The target is large ribosomal subunit protein mL49 from Mycenaceae.

Target sequence: MALRTIASTSARHYFVPRNIRHHLPVYTDFRSGGAQCFIVLKSIQGNVPALAKDLSDTLFDPTHPAAARMRVEHHSNRLVIKGARPDWKDRVVDWLRERGF

Starting minibinder sequence: GLFARFDPEELRLARRLLRRLLDPRVLFREVFEALYEAFRARSRAARSPEERERIARRFKEFHRAMGAVFLAVSGEASPEEKRRIVREILREAE

The predicted pose of the binder on its target:
């Protein structure tokens, strides 16, 4: 019961695992020769779309210019924040820590 | 199941971590910190690059299993439901 339930229905929520060095899997990724900065979250378990929505809604205050600039996309077990700056990496890490990750 | 192909040491660790979750005062972050420390200690003690790589693969499998436990209980509204789910998973680890 519980194992089958865990495998089939637990995807309503998301989890961001730390690596063996106890670090959250949040990285900067520079594109177009450094002209663009993406923040990448890797190894996400569960409901990646829900994580993307929560980040879109709450990473910045809605009145902050960054909120209008930020675009959050996801693919498979990864999530990418476009329109970012390198210092957003630490902000995403803090955001995850505040939620218990 | 979640703990298929776990060796006896890994099963002992899994049961220890799961039993901690029966206490409603214990945070998942504390349980995952214990998991991280256990595997860091094993990795530090490894005698070869091949052994370190095996430990890293085991860490990923163990972490995936414990992540599934987290996902199963994080949506439950009551501590009683969380404990019931954890007890059921614990029985499967024995």
């Amino acid at each position: 019961m519980a194992l089958r339930t865990i495998a089939s229905t637990s995807a309503r929520h998301y989890f961001v695992p730390r690596n063996i060095r106890h670090h959250l899997p949040v990285y900067t990724d520079f594109r177009s020769g450094g002209a663009q900065c993406f923040i990448v979250l890797k190894s996400i378990q569960g409901n990646v779309p829900a994580l993307a929505k929560d980040l879109s809604d709450t990473l910045f205050d809605p009145t902050h210019p960054a909120a209008a600039r930020m675009r959050v996309e996801h693919h498979s077990n990864r999530l990418v924040i476009k329109g970012a700056r390198p210092d957003w990496k630490d902000r995403v890490v803090d955001w995850l820590r505040e939620r218990g990750f | 199941g979640l703990f298929a192909r776990f060796d006896p040491e890994e099963l002992r660790l899994a049961r220890r971590l799961l039993r901690r979750l029966l206490d409603p005062r214990v945070l998942f972050r504390e349980v995952f910190e214990a998991l991280y420390e256990a595997f860091r200690a094993r990795s530090r003690a490894a005698r070869s690059p091949e052994e370190r790589e095996r430990i890293a693969r085991r860490f990923k499998e163990f972490h995936r299993a414990m992540g599934a436990v987290f996902l199963a209980v994080s949506g439950e509204a009551s501590p009683e439901e969380k404990r019931r789910i954890v007890r059921e998973i614990l029985r499967e680890a024995e």

All structures and binding effects here are computed predictions, and none comes from an experiment.

Problem: With the starting minibinder as the reference, how does R29A+F59Y fare?

Solution: The variant is computed to be unfavorable. In the reference, R29 on helix 2 grazes target R97, G100 and F101, while F59 on helix 3 rests against target N19 and I20. The variant cannot be placed reliably on the target, and neither edit can be singled out.

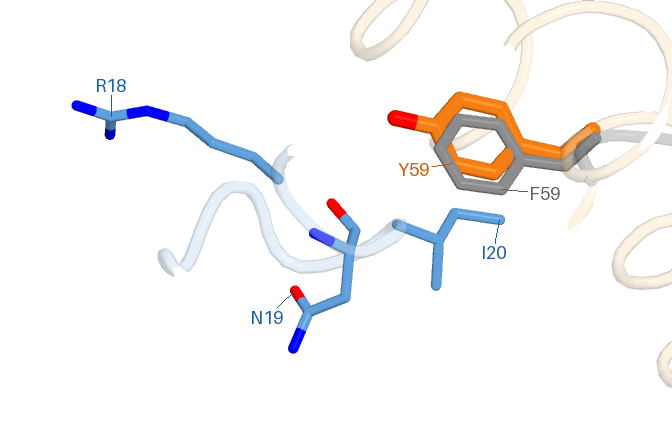
F59Y beside target R18, N19 and I20, with the old side chain gray, the new one orange and target residues blue. In every panel, a dashed line is a polar contact in that particular model; some don't hold up in repeat predictions, and the text doesn't count them.

Problem: What does L71Y do on helix 3?

Solution: It is computed to be unfavorable. Binder L71 nestles among target S10, H13, Y14, F15 and Q45, whereas tyrosine yields no dependable binding arrangement. A larger, rigid ring with a polar tip probably suits this spot less well than leucine.

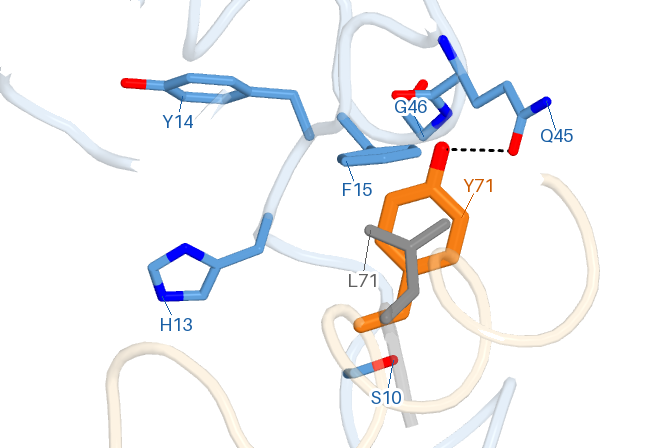
L71Y with target S10, H13, Y14, F15, Q45 and G46.

Problem: How does R29A+A68R compare with the reference?

Solution: The pair is computed to be unfavorable. It shortens the binder arginine near the target's C-terminus and adds one on helix 3, where A68 only brushes target I6 and Q45. The resulting complex is too uncertain to show which change matters.

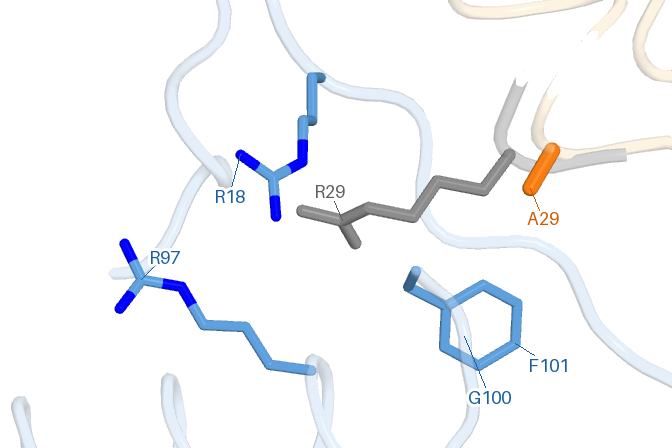
R29A with target R18, R97, G100 and F101.

Problem: What follows from G67A+E92A, on helices 3 and 4?

Solution: This variant is computed to be unfavorable, and its placement is uncertain. Binder G67 lightly meets target F15 and Q45, and binder E92 skims target L3. Even a methyl group might crowd position 67, although that edit is not isolated.

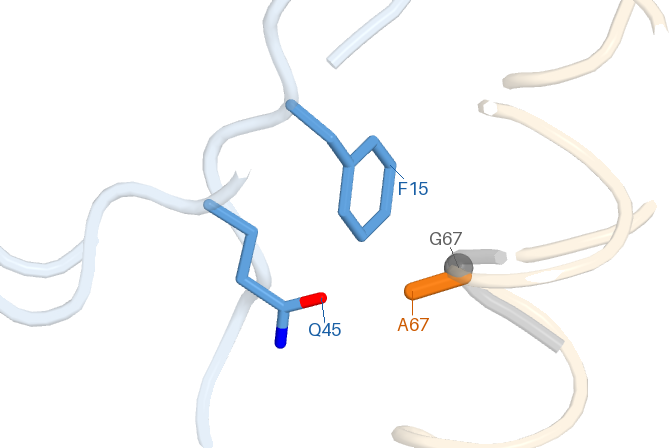
G67A with target F15 and Q45.

Problem: What is the effect of S43E on helix 2?

Solution: It is computed to be favorable and becomes the reference. The serine has no lasting target contact, but glutamate lies against target H22 and hydrogen bonds to it. Its longer reach and accepting carboxylate plausibly explain the gain.

Nearby, binder F59 trades target N19 for R18 and H22, while binder E33 and Y36 stop packing against target H22. Binder R40 also comes close to the similarly charged target R18.

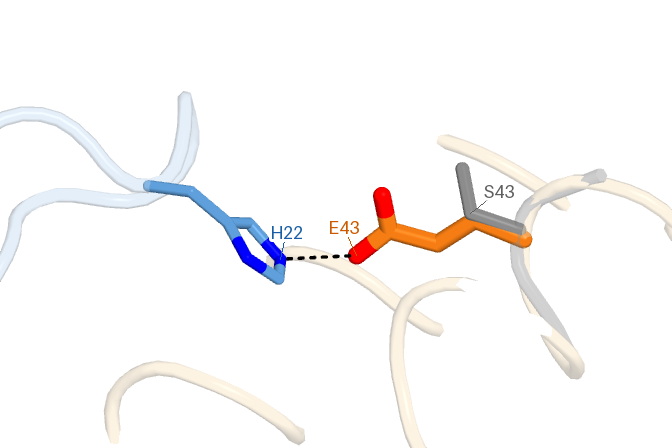
S43E with target H22.

Problem: With E43 in place, how does L71R+I85N fare?

Solution: The combination is computed to be strongly unfavorable, with no reliable binding geometry. Binder L71 contacts target H13, Y14, F15, Q45 and G46, whereas I85 on helix 4 only grazes target I6. Putting a charge in the leucine's partly aromatic surroundings seems the likelier cost, though both edits may contribute.

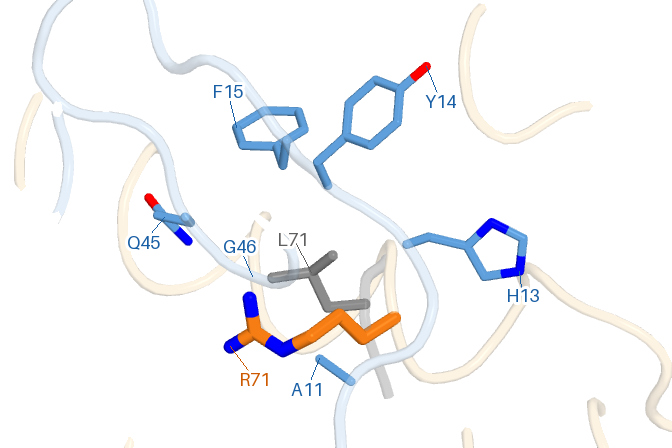
L71R with target A11, H13, Y14, F15, Q45 and G46.

Problem: What happens with R64E+F70N, both on helix 3?

Solution: They are computed to be strongly unfavorable. Binder R64 lies against target P17 and Q45, and binder F70 against target F15. The variant reverses a charge and replaces an aromatic ring with a small amide. Either could weaken the interface, and no trustworthy complex emerges.

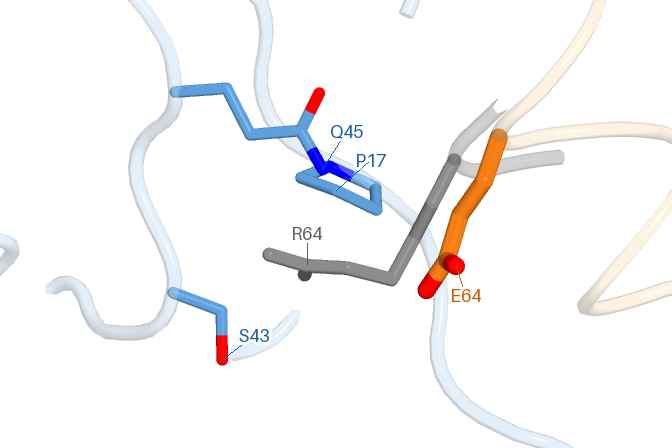
R64E with target P17, S43 and Q45.

Problem: How does helix 2 respond to Y36W+R40Q?

Solution: The result is computed to be strongly unfavorable. Binder Y36 leans on target R18, with binder R40 near that same positive charge. Glutamine should ease any repulsion, so the bulky tryptophan may be responsible, but the new contacts are too uncertain to confirm this.

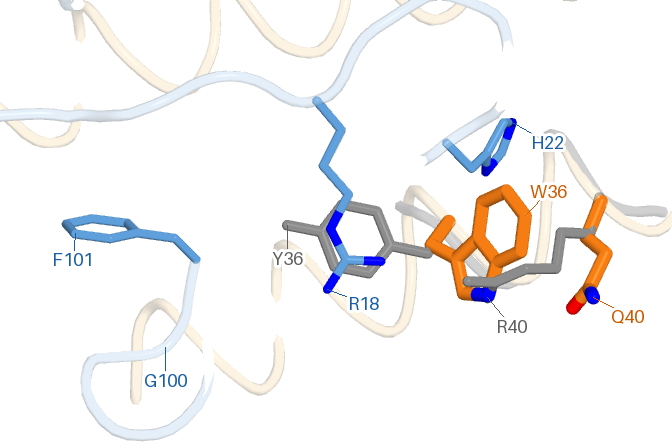
Y36W+R40Q with target R18, H22, G100 and F101.

Problem: Where does R64E+A72L rank against the reference?

Solution: It is computed to be unfavorable. Binder E64 only skims target P17 and Q45, where arginine packs. Binder L72 makes glancing contact with target L3, I6 and A7, replacing alanine's firmer contact with I6. Binder R29 gains target G100, while binder L2 loses target L3. Looser packing at both edited sites may account for the decline.

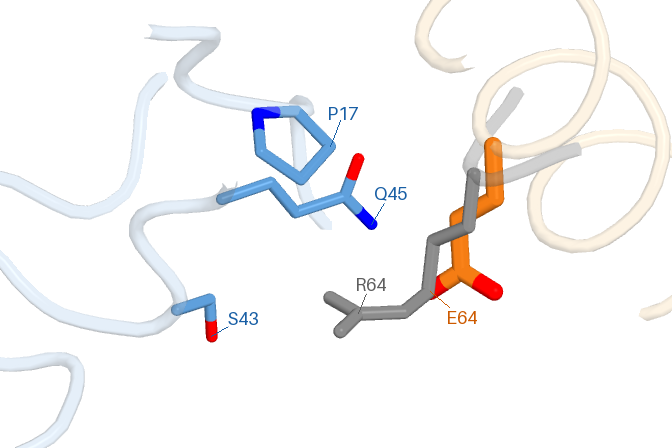
R64E beside target P17, S43 and Q45.

Problem: What comes of F39Y+F70V?

Solution: These edits are computed to be strongly unfavorable and leave the binder's position unresolved. In the reference, F39 on helix 2 brushes target H22, and F70 sits against target F15. Valine is hydrophobic but may be too short to replace the ring, although the added hydroxyl at binder position 39 could also matter.

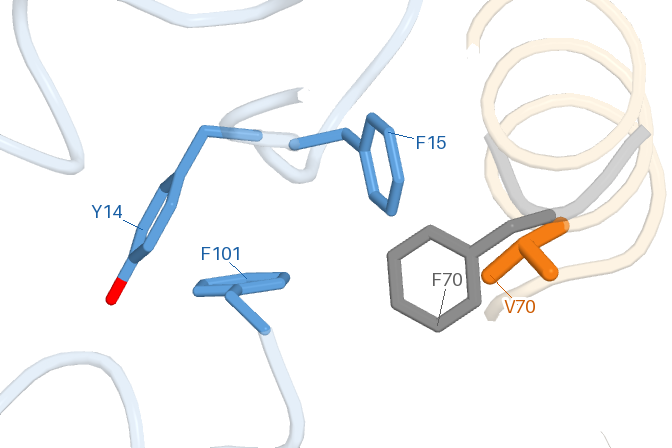
F70V with target Y14, F15 and F101.

Problem: How does F32M+H63N, on helices 2 and 3, fare?

Solution: It is computed to be strongly favorable, and both edits join the reference. Binder M32 keeps the contact with target F15. Binder N63, like the histidine, meets target P17 and hydrogen bonds to the backbone of target R18. It gives up packing against target F15 and R18 and adds a hydrogen bond from its own backbone to target Q45.

The binder shifts: its F28 reaches target F15, its R29 meets target G100, and its Y36 bonds to the target R18 backbone. Binder R40 moves away from the charge of target R18, while target H22 loses its hydrogen bond with binder E43 and its packing with binder F59. A flexible methionine and a compact asparagine may permit better seating, but their contributions cannot be separated.

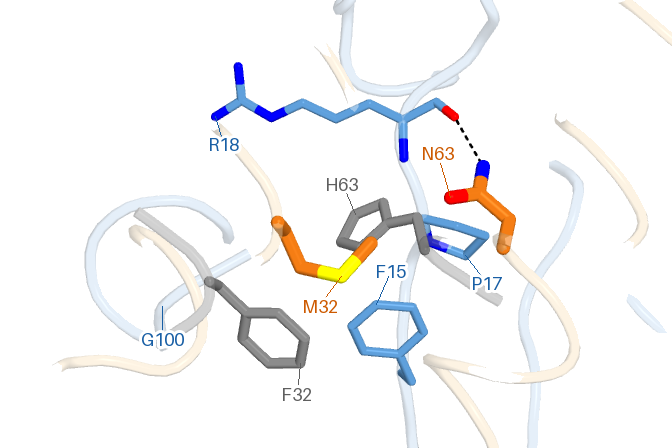
F32M+H63N with target F15, P17, R18 and G100.

Problem: What does Y36E+R64L do to this reference?

Solution: It is computed to be roughly neutral and is not kept. Binder position 36 loses its packing and hydrogen bonds with target R18 and H22, retaining only faint contact. Binder L64 packs against target Q45 and forms a backbone hydrogen bond to it, where arginine hardly reaches.

Binder R29 switches its hydrogen bond from the backbone of target R97 to that of F101, binder E43 bonds to target H22 again, and binder F59 leaves target N19 and I20. Gains and losses appear to cancel.

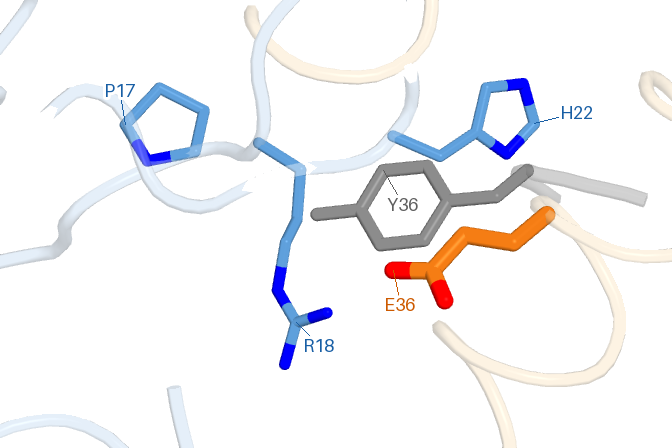
Y36E with target P17, R18 and H22.

Problem: What is the outcome of F28L+F59W?

Solution: The pair is computed to be strongly unfavorable. Binder F28 on helix 2 touches target F15, and binder F59 lies along target N19 and I20. Shrinking one side chain and enlarging the other could spoil either fit, but the variant gives no dependable structure to inspect.

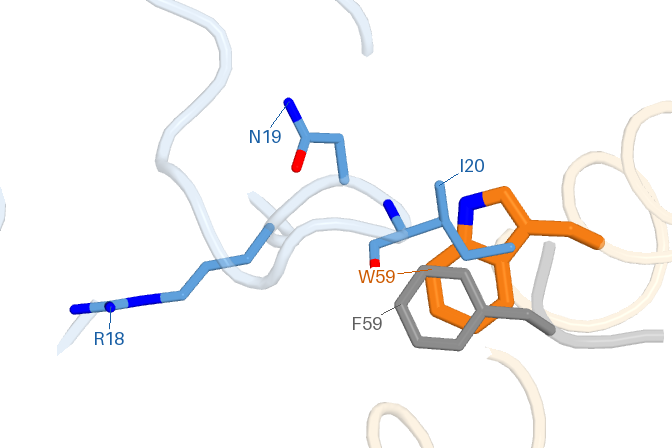
F59W with target R18, N19 and I20.

Problem: How does helix 3 take F59S+G67N?

Solution: This change is computed to be strongly unfavorable, and the binder finds no clear placement. Serine removes the ring that covers target N19 and I20, while asparagine adds bulk where glycine just meets target F15 and Q45. Lost packing and crowding are both plausible causes.

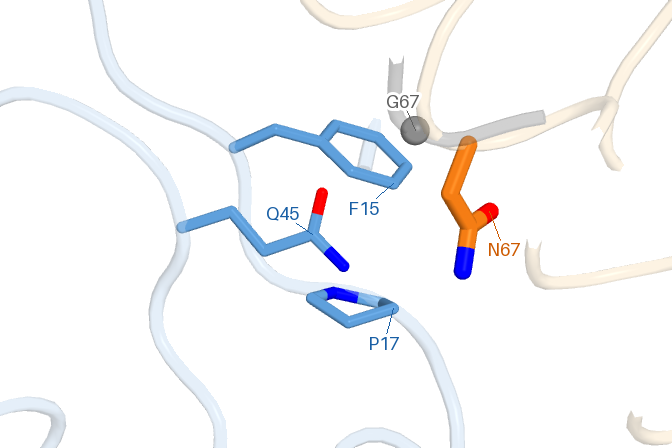
G67N with target F15, P17 and Q45.

Problem: What about R40E+E76A, on helix 2 and in a loop?

Solution: The variant is computed to be favorable and becomes the reference. Binder position 40 goes from packing against target H22 to grazing it, and binder position 76 loses a faint contact with target T9. These direct contacts do not explain the gain.

The binder also shifts, so that its E43 hydrogen bonds to target H22, its F59 meets H22 as well, and its K60 reaches target I20. Binder F28 releases target F15, and binder Y36 loses its bond to the target R18 backbone and its packing with target H22. The benefit may lie in this rearrangement, with neither edit isolated.

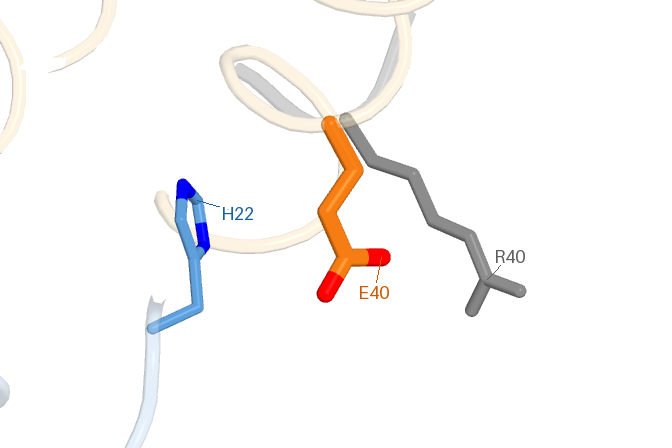
R40E with target H22.

Problem: How does E53L+N63W, on helix 3, compare?

Solution: It is computed to be strongly unfavorable, without a credible bound arrangement. Binder E53 only skims target I20, while binder N63 rests on target P17. Tryptophan may be too large for a site that accommodates histidine and asparagine, though the leucine could share the cost.

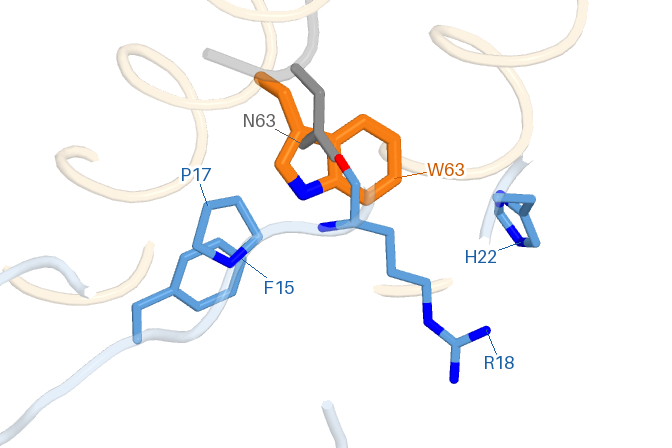
N63W with target F15, P17, R18 and H22.

Problem: What does F70Y do on its own?

Solution: It is computed to be about neutral, so the reference keeps F70. The binder shifts, but tyrosine lies against target F15 as phenylalanine does. Alongside the asparagine and valine variants, this suggests that the ring matters and a hydroxyl is tolerated.

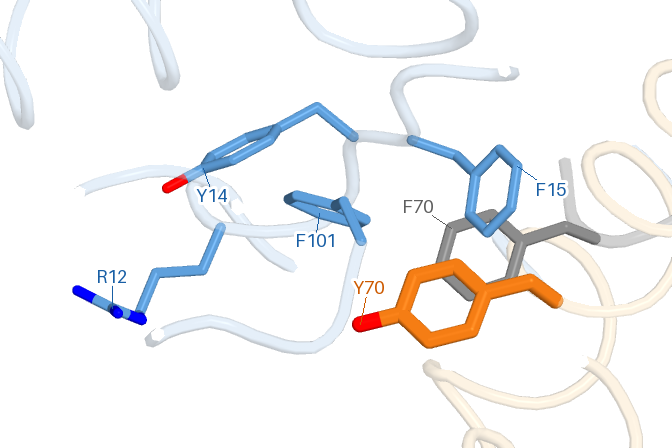
F70Y with target R12, Y14, F15 and F101.

Problem: What results from R29G+L71V?

Solution: The edits are computed to be strongly unfavorable. Binder G29 loses arginine's hydrogen bond to the target E98 backbone and merely brushes target G100. Binder V71 retains target H13, Y14 and G46 but misses F15 and Q45, and binder K60 loses target I20. Shorter reach at both sites probably contributes, and glycine may also loosen helix 2.

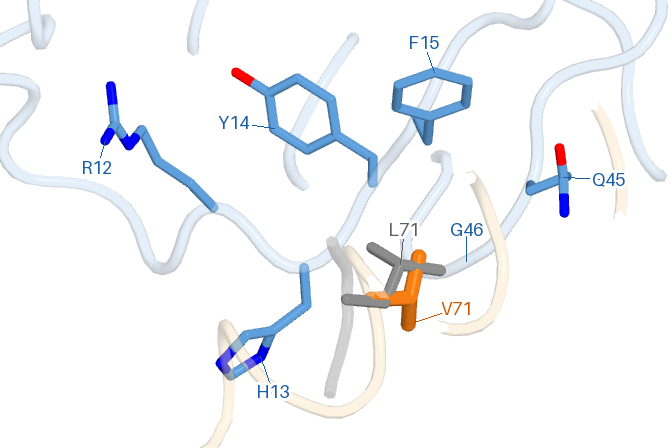
L71V with target R12, H13, Y14, F15, Q45 and G46.

The best design in the series carries F32M+R40E+S43E+H63N+E76A and is computed to be strongly favorable relative to the start, with a confidently predicted interface.

Final sequence: GLFARFDPEELRLARRLLRRLLDPRVLFREVMEALYEAFEARERAARSPEERERIARRFKEFNRAMGAVFLAVSGAASPEEKRRIVREILREAE

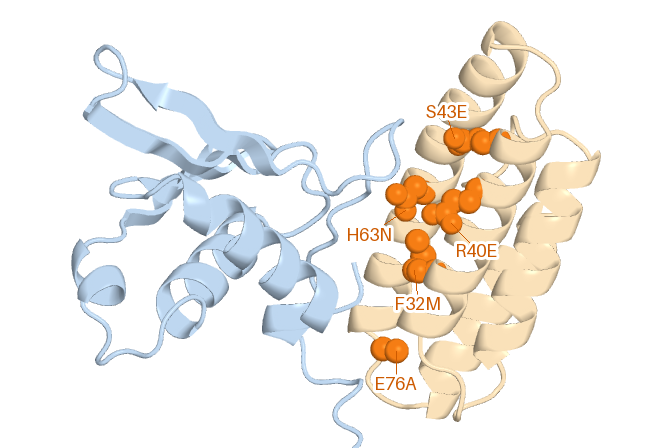
The whole final complex, with the target pale blue, the binder pale orange and side chains that differ from the start as orange spheres.

The predictions favor a binder that covers the target's loop residues from H13 to H22, together with Q45 and G46. Around target F15, they favor hydrophobic side chains of particular shapes: leucine at binder position 71, an aromatic ring at 70, and methionine at 32, paired with a compact asparagine at 63 against target P17. Near target H22, they favor a hydrogen-bonding glutamate at binder position 43, the only gain traced to a single edit, and phenylalanine at 59. They also favor R40E+E76A as a pair, and keeping binder R29 within reach of the target's C-terminal backbone. Binder Y36 and R64 contact target R18, P17 and Q45, although Y36E+R64L is tolerated.

The predictions argue against tyrosine at binder position 71. With less certainty, because the edits come in pairs, they also disfavor arginine or valine there, losing the ring at 70, replacing F59, shortening R29, glutamate at 64, tryptophan at 36 or 63, and added bulk at G67.